Editing a nanobody against a bacterial TUDOR domain-containing protein

The surface covered by the nanobody combined an exposed loop, several strands and a short helix of the target, the hypervirulence associated protein TUDOR domain-containing protein. Structures and effects on binding were all a prediction model's estimates, presumably reasonable but never measured.

Target: MTKNLKKGDQVEWNSPQGEVKGTVEKKLTEPTDIKGHHVAASQDNPEYLVESDKTGKEAAHHPESLTKIDED

Starting nanobody: EVQLVESGGGLVQPGGSLRLSCAASGRTSSRAGFGWFRQAPGKGRELVASIEPFPYYTYYPDSVEGRFTISRDNAKRMVYLQMNSLRAEDTAVYYCAAFMNGGGGQQQVYWGQGTQVTVSS

Predicted complex (target, then binder):
Amino acid sequence: MTKNLKKGDQVEWNSPQGEVKGTVEKKLTEPTDIKGHHVAASQDNPEYLVESDKTGKEAAHHPESLTKIDED
Amino acid sequence: EVQLVESGGGLVQPGGSLRLSCAASGRTSSRAGFGWFRQAPGKGRELVASIEPFPYYTYYPDSVEGRFTISRDNAKRMVYLQMNSLRAEDTAVYYCAAFMNGGGGQQQVYWGQGTQVTVSS
């Protein structure tokens, strides 16, 4: 798992509906709120805002919860 | 490891309601997704409600949309399924499942033992 994902990177995570694929939108390095829930991101503990390719909805994930999809 | 125990199943008449509970113990993550699945005799296991990993969007298939509601209480480590307007075709064993994500692409799914729901006149 990497803390160095960038905007546009393809990622996936596990959900009850199966593996969900998404696109990294932003690295979060400061506290923020997503859908009314607090995200305690910092430079030492960043999180990533991602958008589901299936639904278009945004989510925030710890780097260790995401798997980067590499085609090469 | 995670242990899940379902409860609240039983016999109910069509149009009735039941609430299922799922108690989670062990090393769960607040960011875990949870799902309720059901399996009728001779059929495959089917998802009927889910809570996605953060920020906890819920999803339902059309067959139960508007009748079933999943919820979670992270402080109590409980997941619930409220089932209203029950129909005979809802008869099945209902399973709670936890969907954990780990580093290196490792994904782990933990299942409960199941609770029987029977909808019959």

Numbering ran sequentially along each chain, without an antibody scheme. Each mutant was built on and compared with the current lead, initially the starting nanobody.

The first mutant was N101->R in CDR3, where asparagine had hydrogen-bonded to the backbone of target N14 and touched S65. Predicted affinity was lower. The model could not place the binder reliably, leaving the cause unclear.

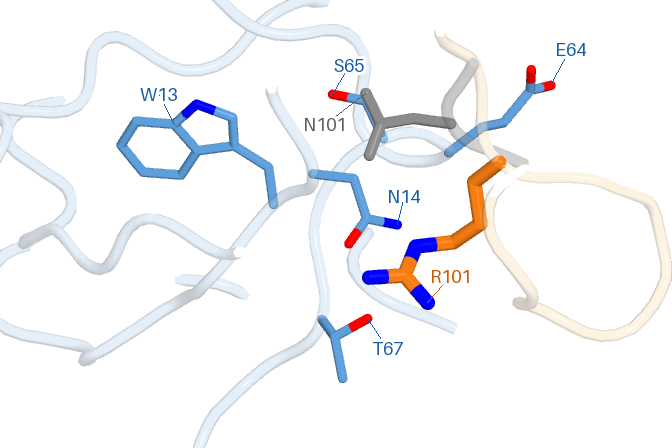
N101->R near target N14, E64 and S65, with the old side chain gray, the new one orange and target residues blue. Each close-up shows one of several predicted models, with close polar atoms joined by dashes; a bond that most other predictions lack is treated as absent in the text.

Next came R31->G, F34->G, S50->I and G103->T. R31 had formed a salt bridge with target E47, F34 and S50 had bordered target P16, and G103 had shared a backbone hydrogen bond with target E64. The calculation disfavored the set and found no dependable pose. Removing the large F34 side chain may have loosened CDR1.

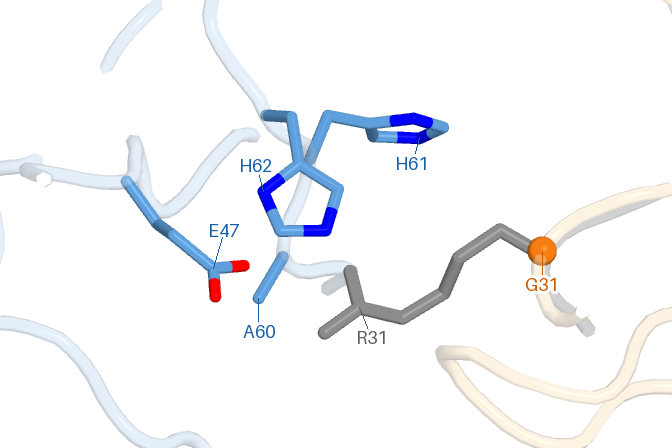
R31->G, overlaid on the earlier pose, near target E47 and H62.

E52->I, P55->K, Y59->F and G103->S were tested together. In CDR2, E52 had hydrogen-bonded to target S15 and Q17, P55 had lain against target K35 and A59, and Y59 against target Q17. Binding was predicted to diminish, and the placement was uncertain. Lost hydrogen bonds or a lysine beside target K35 could have contributed.

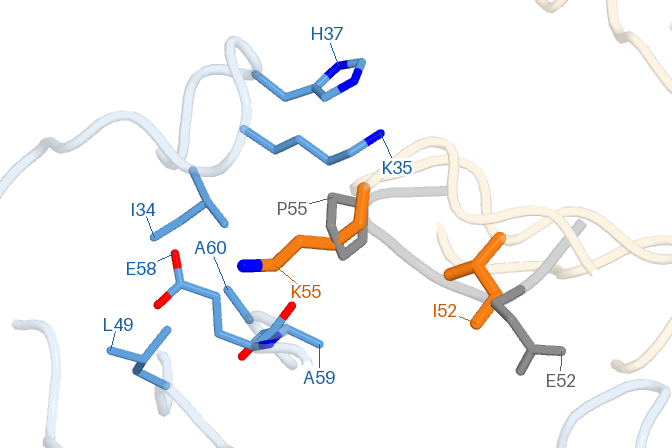
P55->K and E52->I, overlaid on the earlier pose, near target I34, K35 and A59.

R31->L, G33->S and P53->V replaced the salt-bridging arginine, a glycine grazing target P16 and a proline resting on target S15. This mutant was less likely to bind, by the model. No clear complex emerged, though losing proline may have relaxed the CDR2 turn.

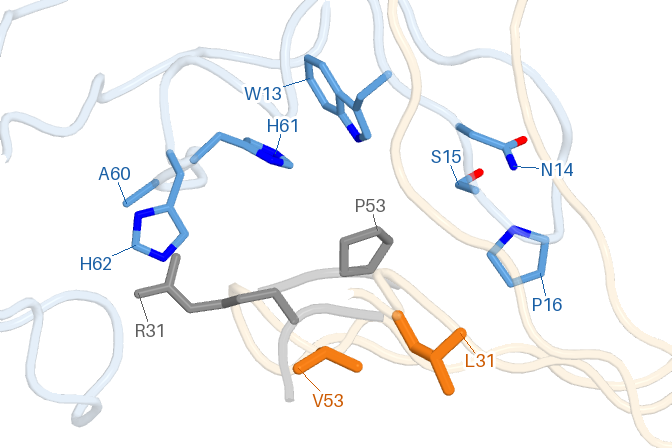
P53->V and R31->L, overlaid on the earlier pose, near target S15, P16 and H62.

Y56->G, M100->P and Q107->D followed. Y56 had leaned on target H37, while Q107 and, marginally, M100 had met target N14. Predicted affinity fell, with no trustworthy pose. Glycine offered no ring for H37 and proline constrained CDR3, but neither effect was isolated.

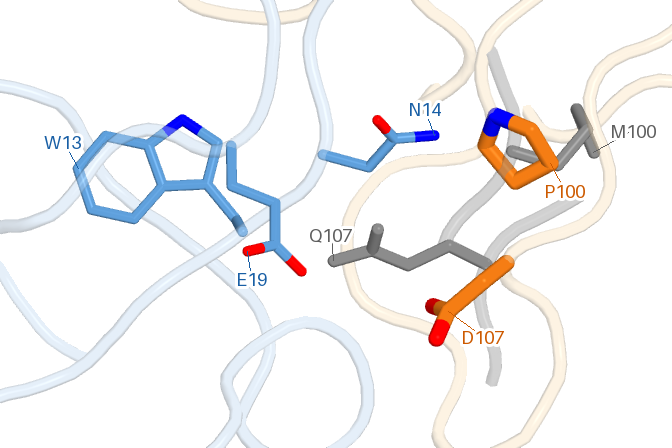
Q107->D and M100->P, overlaid on the earlier pose, near target W13, N14 and E19.

Another mutant combined R31->L, F54->E, Y57->P and Q107->Y. R31 had paired with target E47, and Q107 had touched target N14. F54 had covered target I34, H37, V39 and A60, while Y57 had met target K35 and K57 and bonded to the E58 backbone. The calculation favored this mutant, which became the current lead.

The pose shifted. E54 lay against target H37 and V39 and made a backbone hydrogen bond with A60, P57 rested on target K57 and A59, and Y107 on target N14. L31 had no stable partner. E52 traded target S15 and Q17 for a hydrogen bond to W13, while S50 bonded to target Q17. CDR2 may have fitted the strands better, although no single edit could be credited.

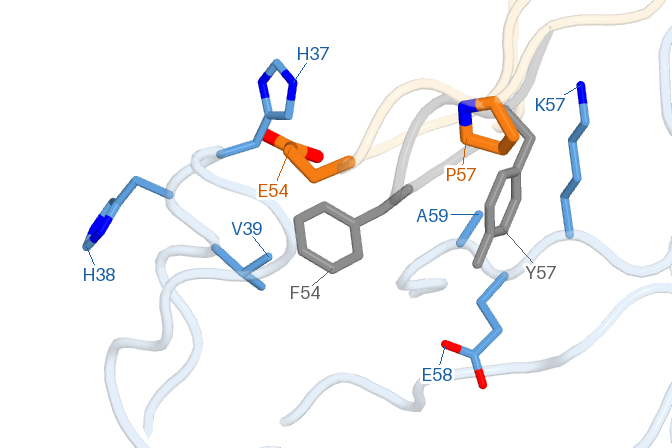
F54->E and Y57->P near target H37, V39, K57 and A59, with the old binder overlaid on the new pose.

G35->A, T58->S and Y59->T came next. G35 had skimmed target P16, the T58 backbone had bonded to target K57, and Y59 had spanned target Q17, K54 and T55. Predicted affinity was much lower, and the model settled on no reliable arrangement. Threonine was perhaps too short to replace the tyrosine.

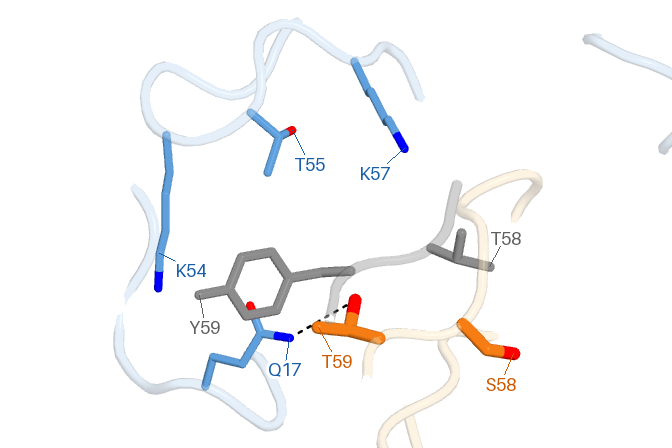
Y59->T and T58->S near target Q17, K54, T55 and K57.

V109->N changed a CDR3 residue with no lasting target contact. It was predicted to boost binding and was carried forward. N109 hydrogen-bonded to target N14, as did the M100 backbone. N101 moved its bond from target N14 to the S65 backbone, and Y107 reached target W13. An amide apparently suited this polar spot, where valine's side chain could form no hydrogen bond.

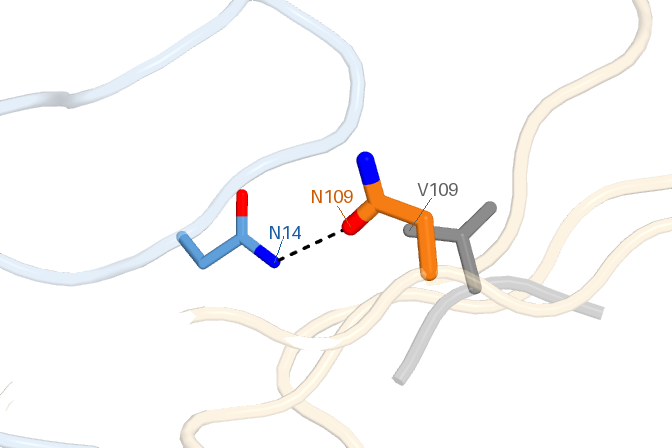
V109->N beside target N14.

Q106->T altered another CDR3 residue without a regular partner. Predicted affinity was essentially unchanged, and the current lead stayed. Threonine also made no steady contact, which probably explained the indifference.

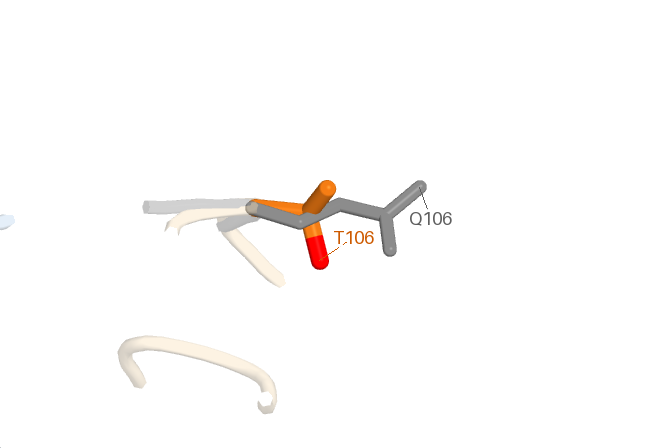
Q106->T, with no target residue close enough to draw.

N101->R was tried again, now replacing an asparagine bonded to the backbone of target S65. The model judged binding less likely. Arginine bonded to target H62 and touched E64 and S65, but the S30 backbone lost its bond to target S65, and Y107 lost its contact with target W13 and its bond to E19. In this setting, the longer side chain seemed to unsettle neighboring contacts.

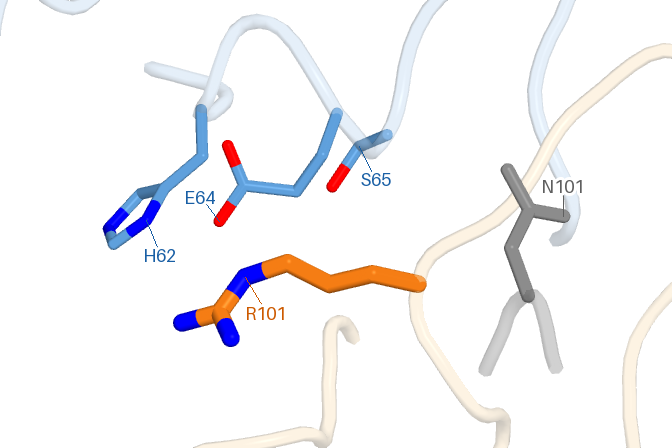
N101->R near target H62, E64 and S65, with the old binder overlaid on the new pose.

P55->E, N101->F and Y107->W were then combined. P55 had lain against target I34, K35 and H37, N101 against target S65, and Y107 across target W13, N14 and E19, bonding to E19. The set was strongly disfavored by the calculation. No credible pose resulted, possibly because two hydrogen-bonding groups and a rigid proline disappeared at once.

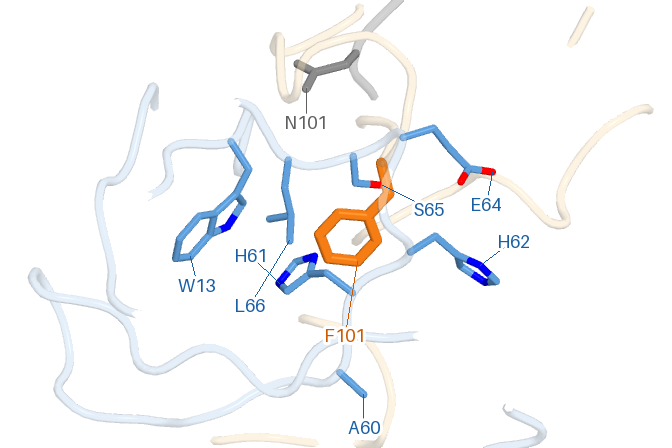
N101->F, overlaid on the earlier pose, near target H62, E64 and S65.

In S50->R, Y59->F and N101->H, the serine had touched target P16 and bonded to Q17, the tyrosine had rested on Q17, and the asparagine had bonded to the S65 backbone. Binding was predicted to diminish sharply. The binder's position was unresolved, but arginine may have crowded the target loop.

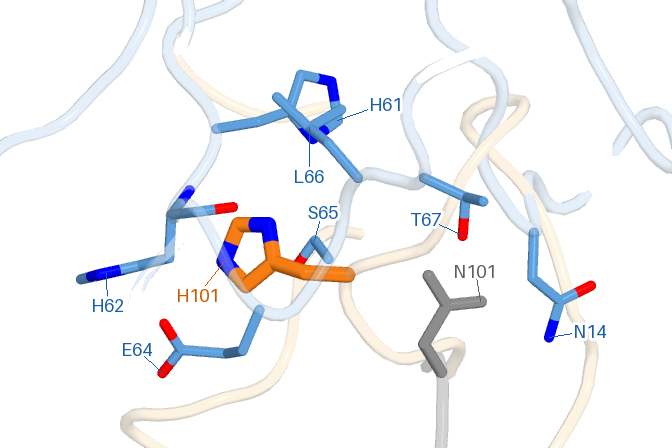
N101->H, overlaid on the earlier pose, near target H62, E64 and S65.

G33->S, F34->M and Y56->F replaced two CDR1 residues at the fringe of target P16 and the tyrosine on target H37. Predicted affinity was higher, and this became the current lead. S33 met target S15, M34 still only brushed P16, and F56 kept the H37 contact. Framework F37 gained target P16, although the hydrogen bonds from S30 and S50 were lost. Closer packing around the target loop may have outweighed those losses.

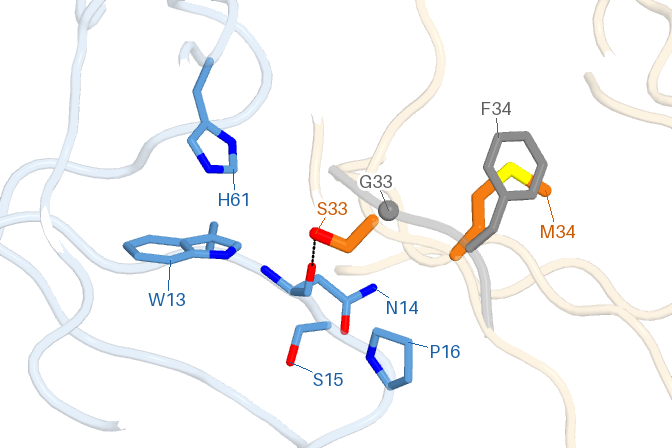
G33->S and F34->M near target N14, S15 and P16.

P53->V was tested alone, with proline now seated on target H61. The calculation heavily disfavored it. Valine only grazed target A60 and H61, while E54 left target H37 and approached the like-charged E47. T58 also lost its backbone bond to target K57. Proline had probably held CDR2 in register with the strands.

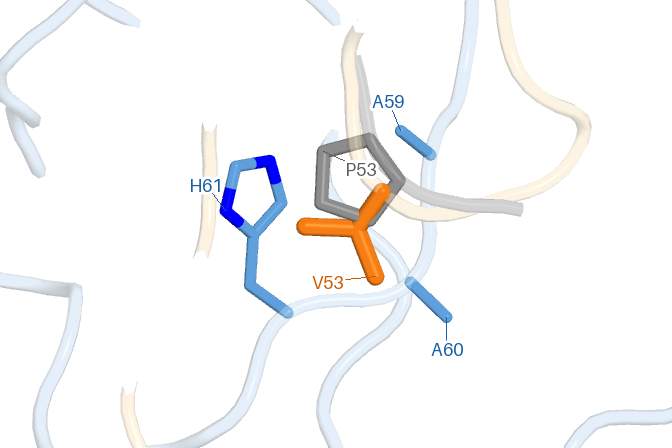
P53->V beside target A59, A60 and H61.

E52->Q changed the glutamate hydrogen-bonded to target W13. The mutant was far less likely to bind, by the model. Glutamine made only glancing contact with target W13, A59 and H61. Despite their similar size, the charged carboxylate was presumably a better partner than the amide for the tryptophan's ring NH.

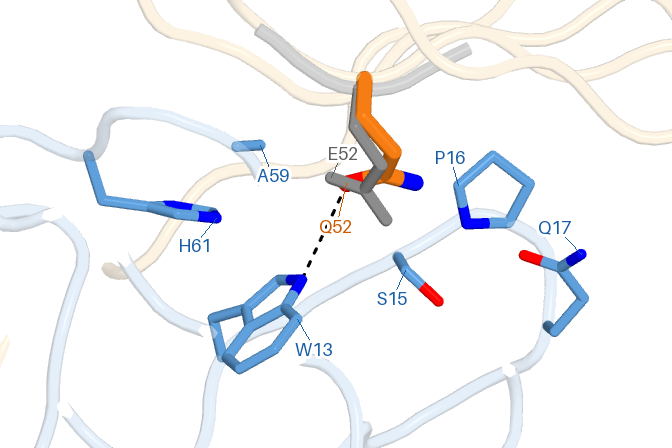
E52->Q near target W13, A59 and H61.

M100->L, N101->R and Q108->L were made together in CDR3. The M100 backbone had bonded to target N14, N101 had bonded to the backbone of target S65, and Q108 had barely reached N14. The trio was predicted to boost binding and became the current lead. The leucines kept the old contacts, while R101 touched target S65 and bonded to T67 and the E64 backbone. Y107 lost its bond to target E19. Arginine had been disfavored twice alone, so the leucines or the intervening edits may have let it sit differently.

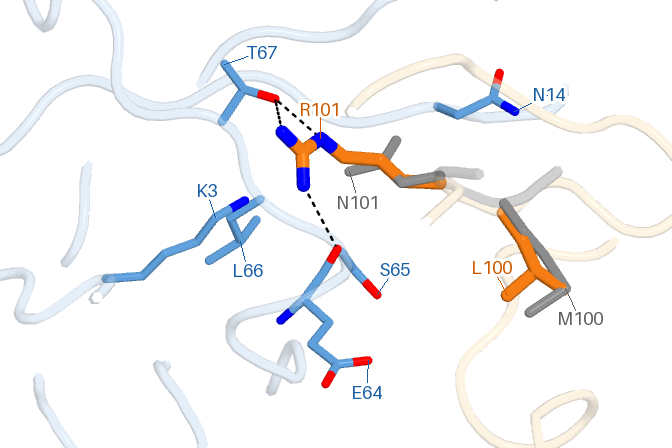
N101->R and M100->L near target N14, E64, S65 and T67.

P53->V, G102->S and Q106->T changed the proline on target H61 and two CDR3 residues with no persistent contacts. Predicted affinity dropped steeply, and no convincing pose was found. The proline edit was the main suspect, given its earlier effect alone.

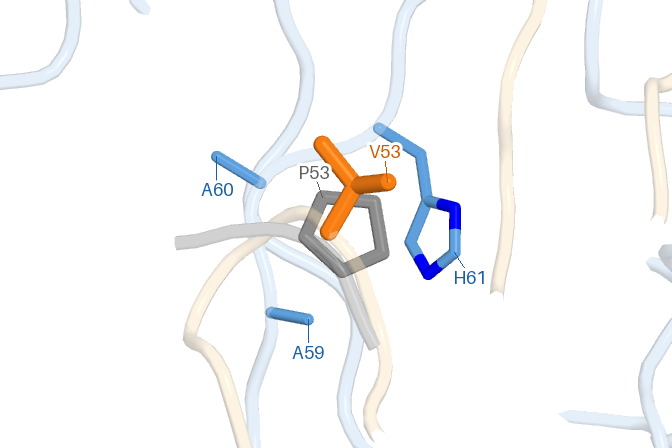
P53->V, overlaid on the earlier pose, beside target A59, A60 and H61.

P53->V was also combined with G103->A and G104->S, replacing that proline and two glycines that stayed clear of the target. The model rated binding much less likely. V53 lay against target A59 and H61, and the CDR3 replacements found no steady partners. Binder S30, A32 and Y107 gained contacts, but L31 lost target H62 and E54 again lost target H37, consistent with a disturbed CDR2 turn.

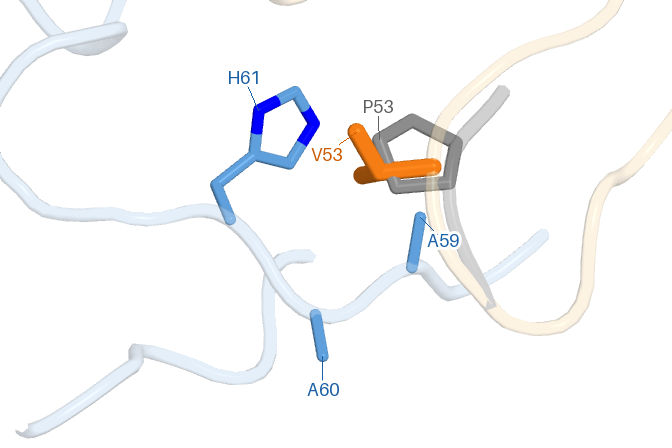
P53->V next to target A59, A60 and H61.

The best design was the one completed by M100->L, N101->R and Q108->L. It also carried R31->L, G33->S, F34->M, F54->E, Y56->F, Y57->P, Q107->Y and V109->N. Its predicted affinity was far higher than at the start, with moderate confidence in the modelled interface.

Final nanobody: EVQLVESGGGLVQPGGSLRLSCAASGRTSSLASMGWFRQAPGKGRELVASIEPEPFPTYYPDSVEGRFTISRDNAKRMVYLQMNSLRAEDTAVYYCAAFLRGGGGQYLNYWGQGTQVTVSS

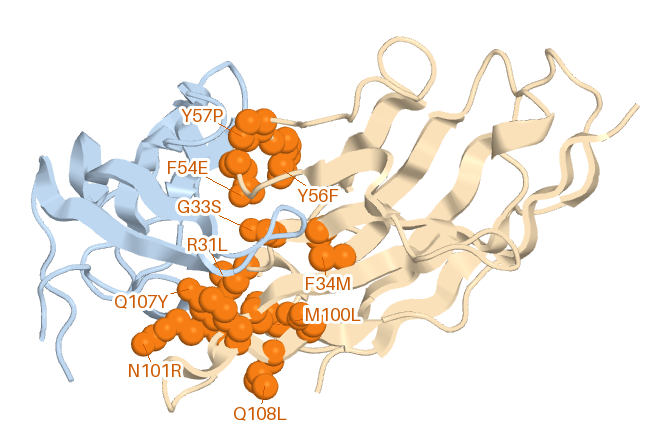
The final complex, with the target pale blue, the binder pale orange and side chains differing from the start as orange spheres.

Against this target, the predictions favored a CDR2 shaped to the strands. Single edits gave the clearest support for glutamate at binder position 52, bonded to target W13, and proline at 53, against target H61. The favored loop also placed P55 and an aromatic residue at 56 on target H37 and P57 on target K57 and A59, with backbone bonds from E54 and T58.

Around target N14 to Q17, the favored design used small S33 and S50, hydrophobic F37, L47 and F99, and aromatic Y59 and Y107. A hydrogen-bonding amide at 109 was favored beside target N14. Arginine at 101 reached target E64 to T67 but was favored only in combination, while 106 tolerated threonine. The predictions argued most clearly against replacing P53 with valine or E52 with glutamine. Large residues at 50 and rings at 101 appeared only in disfavored combinations, a weaker reason to avoid them.